Scientist: The target is a VapC family toxin from an Acidobacteriota bacterium: MQETLLDTDTISLFLRSQPSVMTEAGNYLKFYQGFTFSIISRFEVLRGLKIKNAQIQIAKFERISSISRVLNLNDAIILRASDIYADLYKHGQIIGDADILIAATALENNLPIITNNEKHFNRISGLQILNWNK

The starting binder is a nanobody: EVQLVESGGGLVQAGGSLRLSCAASGSISSLDQMGWYRQAPGKQRVVVASILGDDITSYSNSVKGRFTISRDNAKNTVYLQMNSLKPEDTAVYYCWLMSAVLRNYWGQGTQVTVSS

Backbone model:
Amino acid sequence: MQETLLDTDTISLFLRSQPSVMTEAGNYLKFYQGFTFSIISRFEVLRGLKIKNAQIQIAKFERISSISRVLNLNDAIILRASDIYADLYKHGQIIGDADILIAATALENNLPIITNNEKHFNRISGLQILNWNK
Amino acid sequence: EVQLVESGGGLVQAGGSLRLSCAASGSISSLDQMGWYRQAPGKQRVVVASILGDDITSYSNSVKGRFTISRDNAKNTVYLQMNSLKPEDTAVYYCWLMSAVLRNYWGQGTQVTVSS
Repeated sequence: MQETLLDTDTISLFLRSQPSVMTEAGNYLKFYQGFTFSIISRFEVLRGLKIKNAQIQIAKFERISSISRVLNLNDAIILRASDIYADLYKHGQIIGDADILIAATALENNLPIITNNEKHFNRISGLQILNWNK
Repeated sequence: EVQLVESGGGLVQAGGSLRLSCAASGSISSLDQMGWYRQAPGKQRVVVASILGDDITSYSNSVKGRFTISRDNAKNTVYLQMNSLKPEDTAVYYCWLMSAVLRNYWGQGTQVTVSS
């Protein structure tokens, strides 16, 4: 089974115990010690949980993060993200900056992305998209 | 490590109720996610319900409104109250725990049979 980068929405569904995501995560974790996700997704999950004062989910997510591959930004990712933005702008298909940075992280690490927001990510050339909530 | 022991399965008529219990032993944390899967003959094991902490619950669409999961942390026990049972609920029900470090543990299973 291939390592995959989890988008923010997939992590959030896992923390809320969404059944299909729990099943697919269980299959994935037979082969991997933890998840792989962007530092941008770590920010987005934490801000959402902190708004809700969801202390148990924050503690669980911090533990998950500590055993997971949390991928930082670097200059190669920034350069690719800027190329993606320029291409999407020229085609009138701009998506949010966070999604572009997450996609660039996936591309620079040669990883497919798991997301429930396929419409946004399918605009990005070369990105393999999977969905655990289908 | 963790060991899980189910009880409460059996034969019941359609429309009836059962309550499953799962006692967990070993090191158990409020960050551990617990729940129930079921496996009907010839089908894959699928999630039925899960709980994180005291009250963060999730249910499959086929059981929403009929089944209730709850957890007693003092007894390290999770319960599945199954009401309005249907023949299609017939399966082996497995207690399940996922630790905070994403390790999975399974019980041996308990048979639930719902007759017409």

How does it sit?

Colleague: Every structure and binding effect here is computed, not measured. Numbering runs sequentially along each chain, with no antibody scheme. In CDR3, the binder's L102 nestles among target F14, L29, F35, I64 and I67, while M98 meets F14 and W96 meets M22. In CDR1, L31 lies against target A59 and K60, and Q33 hydrogen-bonds to S17 and K60. CDR2 touches target S17, I56, Q57 and K60, and framework V47 rests on P19.

Scientist: Does the binder bind better with A100V in CDR3?

Colleague: No, it is predicted to bind worse. Alanine and valine both lie against target R63, so the contacts don't explain the decline.

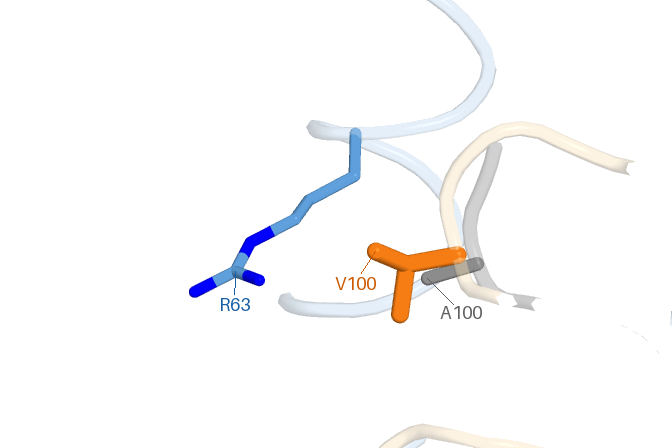
A100V beside target R63, with the old side chain gray, the new one orange and target residues blue. The close-ups each come from a single predicted structure, whose polar contacts are dashed; the text goes by what most predictions agree on, which may be fewer bonds.

Scientist: Does N104Q, also in CDR3, retain, exceed or fall short of the starting design's binding?

Colleague: It exceeds it in the prediction and becomes the current lead. Asparagine makes no lasting contact, whereas glutamine hydrogen-bonds to the backbone of target G26, probably because it reaches one carbon further. Binder L31 also gains target R63, and M98 gains L29.

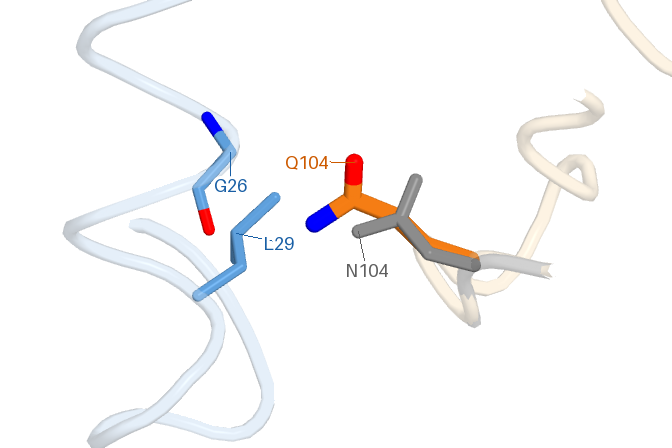
N104Q with target G26 and L29.

Scientist: How does L52I in CDR2, together with A100V, alter recognition?

Colleague: Predicted recognition worsens sharply. Binder position 52 keeps target K60 but loses I56, and L31 loses R63, while position 100 still meets R63. Isoleucine's earlier branch may fit poorly, but A100V already hurts alone, so the blame can't go simply to L52I.

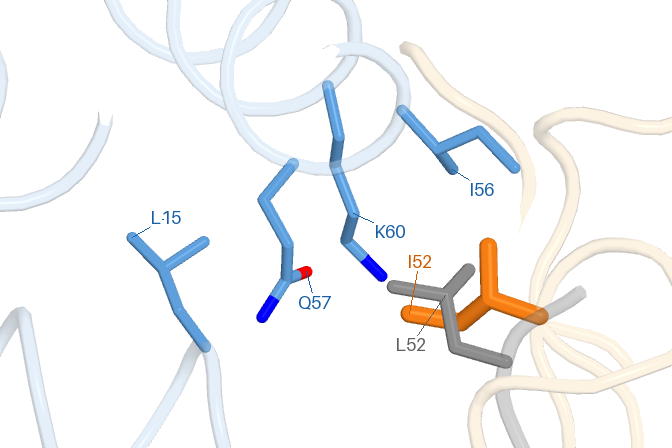
L52I with target L15, I56, Q57 and K60.

Scientist: After S50Q and Y59L in CDR2, how well does it bind?

Colleague: Probably far less well, and the prediction finds no reliable placement. In the current lead, S50 hydrogen-bonds to target S17 and Y59 grazes P19. Glutamine may be too long there, but the replacements aren't separated.

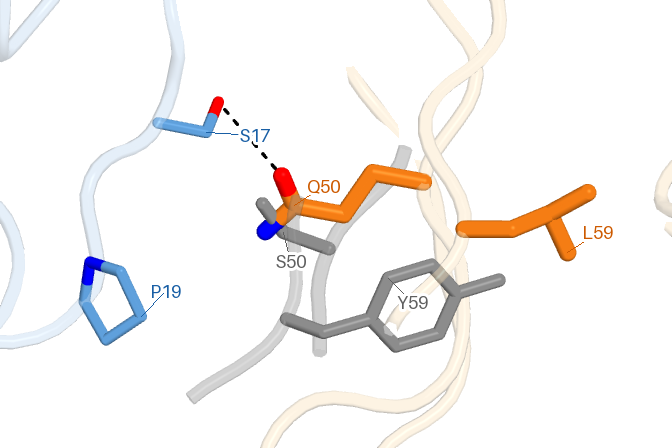
S50Q and Y59L with target S17 and P19.

Scientist: With S58D in CDR2, should we expect improvement?

Colleague: No, expect a steep decline. Serine hydrogen-bonds to the backbone of target S17. Aspartate loses that bond and lies against S17, Q18 and P19, while binder S50 gains a bond to the S17 backbone and Q33 reaches M22. Despite those gains, a larger, charged group seems unwelcome so close to this stretch.

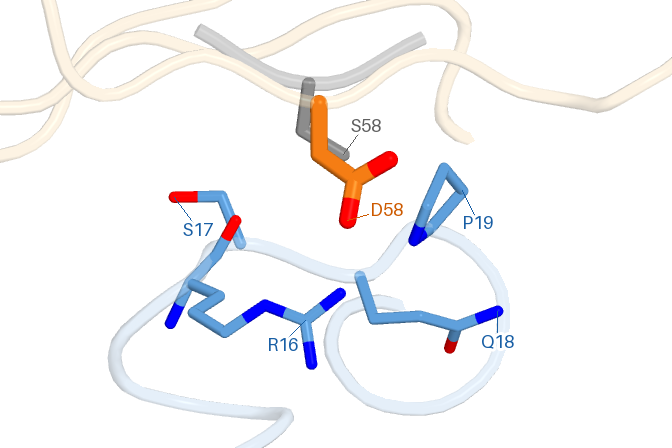
S58D with target R16, S17, Q18 and P19.

Scientist: Does it bind better with S50N?

Colleague: No, predicted binding is about the same. Serine hydrogen-bonds to target S17, and asparagine bonds to that residue's backbone, plausibly doing a similar job. Binder L31 gains target K60 and Q33 gains M22, without net benefit, so S50 stays.

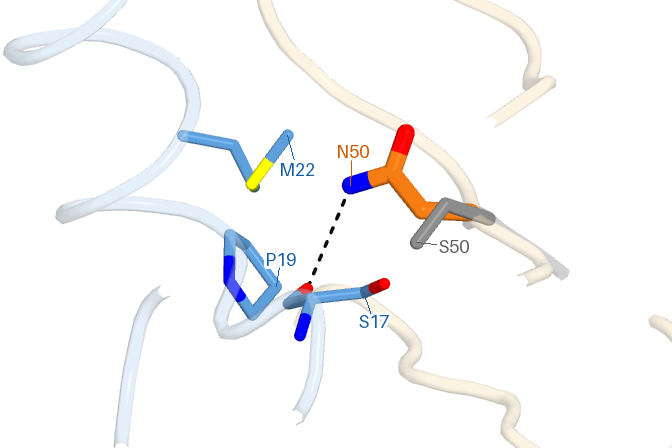
S50N with target S17, P19 and M22.

Scientist: Does L102R retain, exceed or fall short of the current lead's binding?

Colleague: It falls far short in the prediction, with no dependable binding position. Leucine occupies the hydrophobic pocket of target F14, L29, F35, I64 and I67, where burying a long, charged arginine is likely costly.

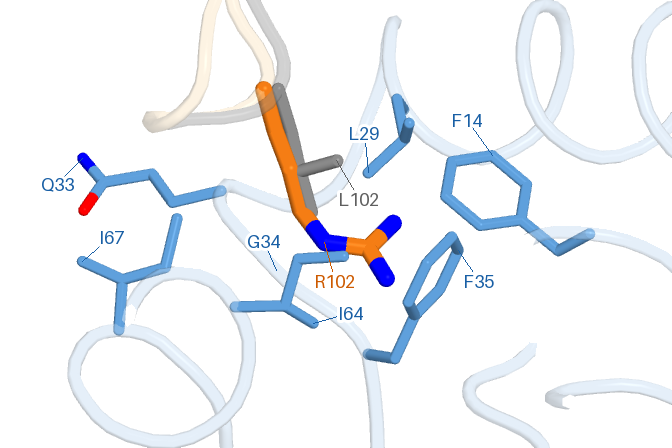
L102R laid onto the earlier design's pose, with target F14, L29, Q33, G34, F35, I64 and I67.

Scientist: How does L31D in CDR1 alter recognition?

Colleague: Modelled recognition worsens greatly, and the binder's placement becomes uncertain. Leucine lies against target A59 and R63. Positive charges are nearby, but aspartate apparently cannot substitute for that nonpolar surface.

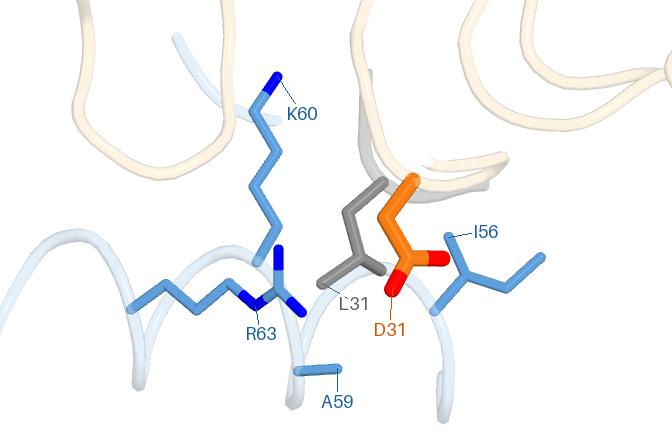
L31D with target I56, A59, K60 and R63.

Scientist: After L102F, how well does it bind?

Colleague: Probably much less well. Phenylalanine keeps all of leucine's partners and adds target G34, so lost contacts are not the explanation. With arginine also faring badly, I infer that the pocket selects for size and shape as well as hydrophobicity.

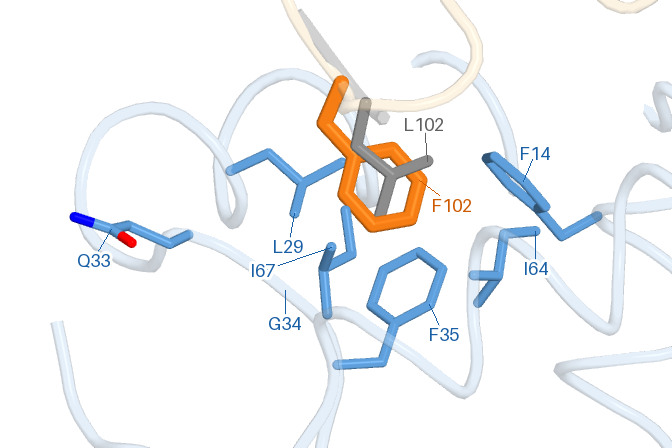
L102F with target F14, L29, Q33, G34, F35, I64 and I67.

Scientist: Should we expect improvement from S30D and Q33F together in CDR1?

Colleague: Yes, improvement is expected, and this variant becomes the current lead. Binder position 33 trades hydrogen bonds to target S17 and K60 for packing against F14, L15, M22 and K60. Position 30 only brushes target I56 before and after, and binder L31 shifts from R63 to K60. An aromatic ring on a nonpolar patch is a plausible reason, though neither replacement is tested alone.

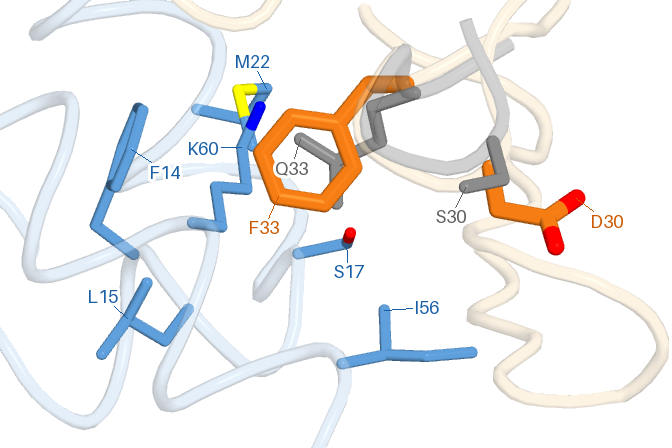
Q33F and S30D with target F14, L15, S17, M22, I56 and K60.

Scientist: Does it bind better with S58G?

Colleague: Yes, predicted binding is better, so this is now the current lead. Glycine gives up serine's hydrogen bond and only skims target R16, S17 and P19. Elsewhere, binder F33 gains target S17, V46 gains T23 and I56 gains R16, though F33 loses L15 and V101 loses I67. Removing the side chain may let the surfaces settle closer, which fits the aspartate result.

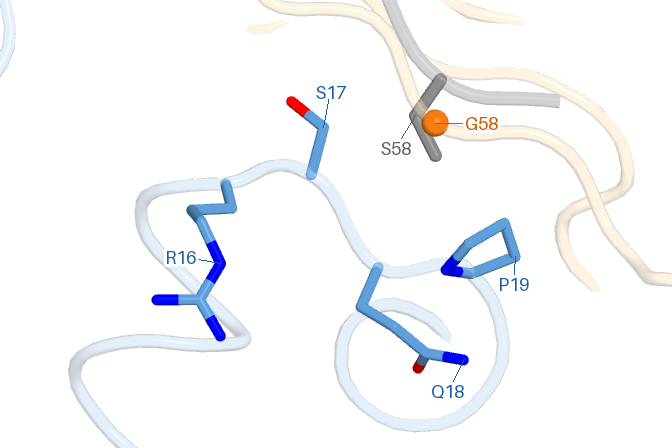
S58G with target R16, S17, Q18 and P19.

Scientist: Does A100Q retain, exceed or fall short of that binding?

Colleague: It retains it in the prediction, and alanine stays. Alanine now only grazes target K60 and R63, and glutamine adds just a faint touch of I67. The position looks peripheral, although the earlier valine shows that not everything suits it.

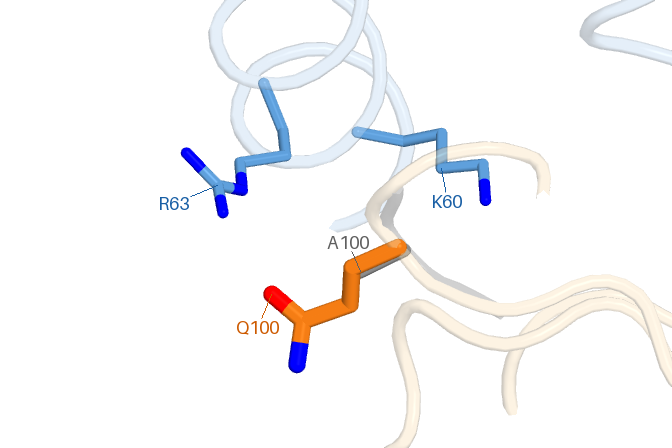
A100Q with target K60 and R63.

Scientist: How does L31D combined with I51N in CDR2 alter recognition?

Colleague: Predicted recognition worsens. Binder position 31 keeps its backbone hydrogen bond to target K60 but stops packing against A59 and K60. Position 51 hardly meets S17 either way. Binder D30 and L52 lose target I56, and binder I56 loses its backbone bond to S17. This agrees with L31D alone, though I51N may contribute.

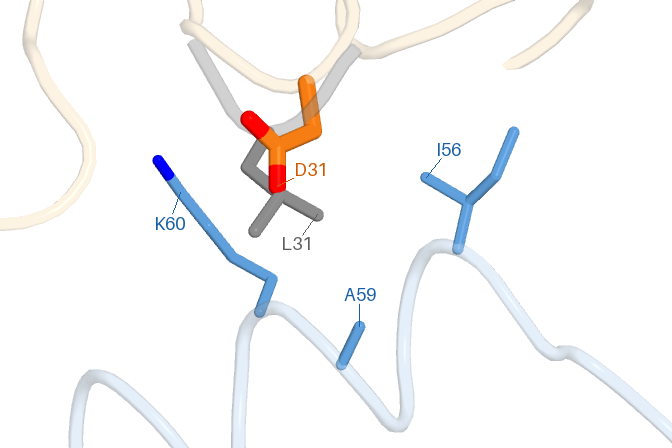
L31D with target I56, A59 and K60.

Scientist: After V101L in CDR3, how well does it bind?

Colleague: Probably about as well as before, so valine stays. It lightly touches target Q33, R63 and I67, while leucine rests more firmly on I67. That contact at the pocket's rim seems to add little.

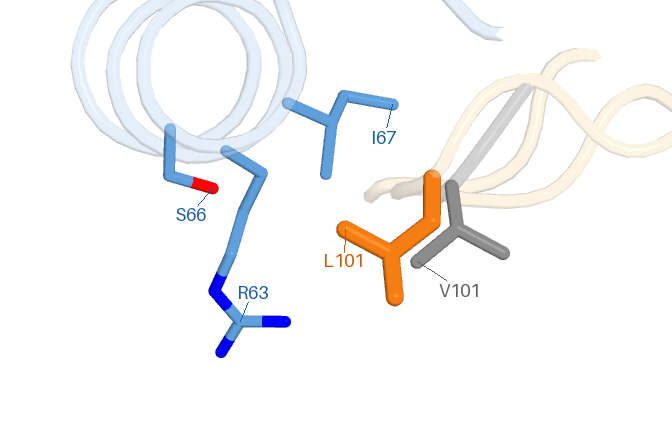
V101L with target R63, S66 and I67.

Scientist: With L31P and S50R, should we expect improvement?

Colleague: No, expect a large decline, with no trustworthy placement. Proline removes the leucine that lies on target A59 and K60, and it constrains the backbone that bonds to K60. Arginine adds bulk where S50 just brushes target S17 and M22. Either could be responsible.

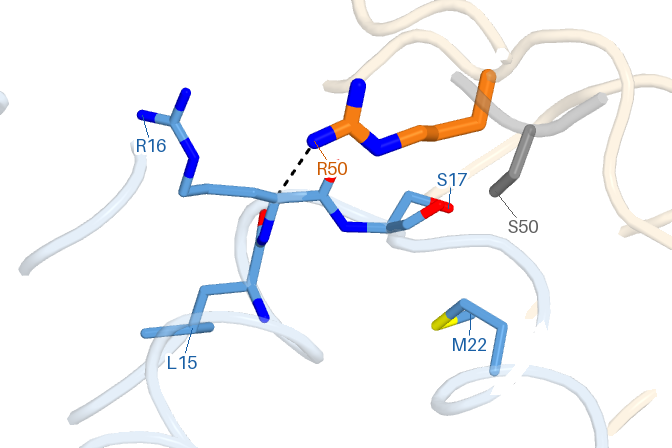
S50R with target L15, R16, S17 and M22.

Scientist: Does it bind better with G58I?

Colleague: No, it is predicted to be far worse, and no convincing complex emerges. Glycine sits just off target R16, S17 and P19. A branched side chain probably crowds them, consistent with glycine outdoing serine and serine outdoing aspartate.

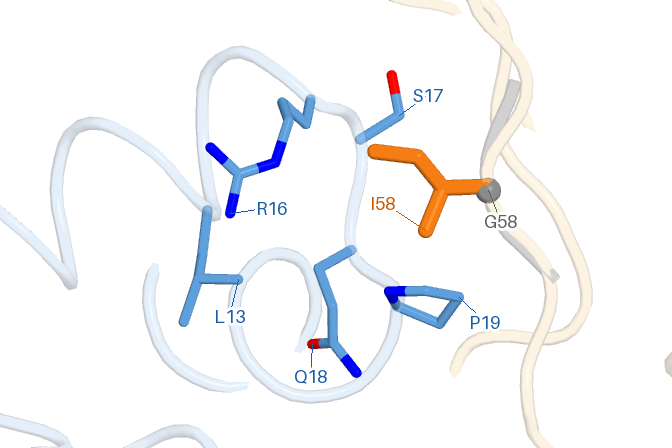
G58I laid onto the earlier design's pose, with target L13, R16, S17, Q18 and P19.

Scientist: Which design comes out best overall?

Colleague: The one carrying S30D, Q33F, S58G and N104Q, predicted to bind far better than the start, with a confidently modelled interface: EVQLVESGGGLVQAGGSLRLSCAASGSISDLDFMGWYRQAPGKQRVVVASILGDDITGYSNSVKGRFTISRDNAKNTVYLQMNSLKPEDTAVYYCWLMSAVLRQYWGQGTQVTVSS

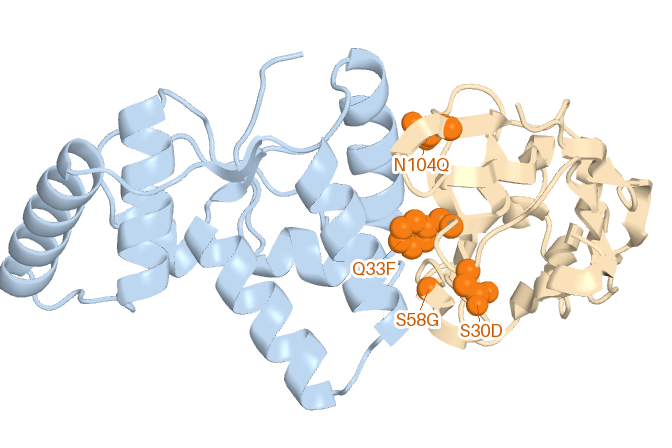
The final complex, with the target pale blue, the binder pale orange and side chains that differ from the start as orange spheres.

Scientist: So what does this target want from a binder?

Colleague: The predictions favor well-fitted nonpolar side chains: leucine at binder position 102 in the pocket around target F14 and L29, leucine at 31 against A59 and K60, and probably leucine at 52 against I56 and K60. Phenylalanine at 33, favored in combination with D30, covers target F14 and M22. Binder V47, W96 and M98 extend that surface, though none is varied. Glutamine at 104 reaches the target's G26 backbone, and glycine at 58 leaves room near S17.

They disfavor arginine or phenylalanine at binder position 102, aspartate at 31, bulk at 58 and valine at 100. Long side chains at 50 and proline at 31 are suspect, but appear only in pairs. Added contacts alone do not promise better predicted binding.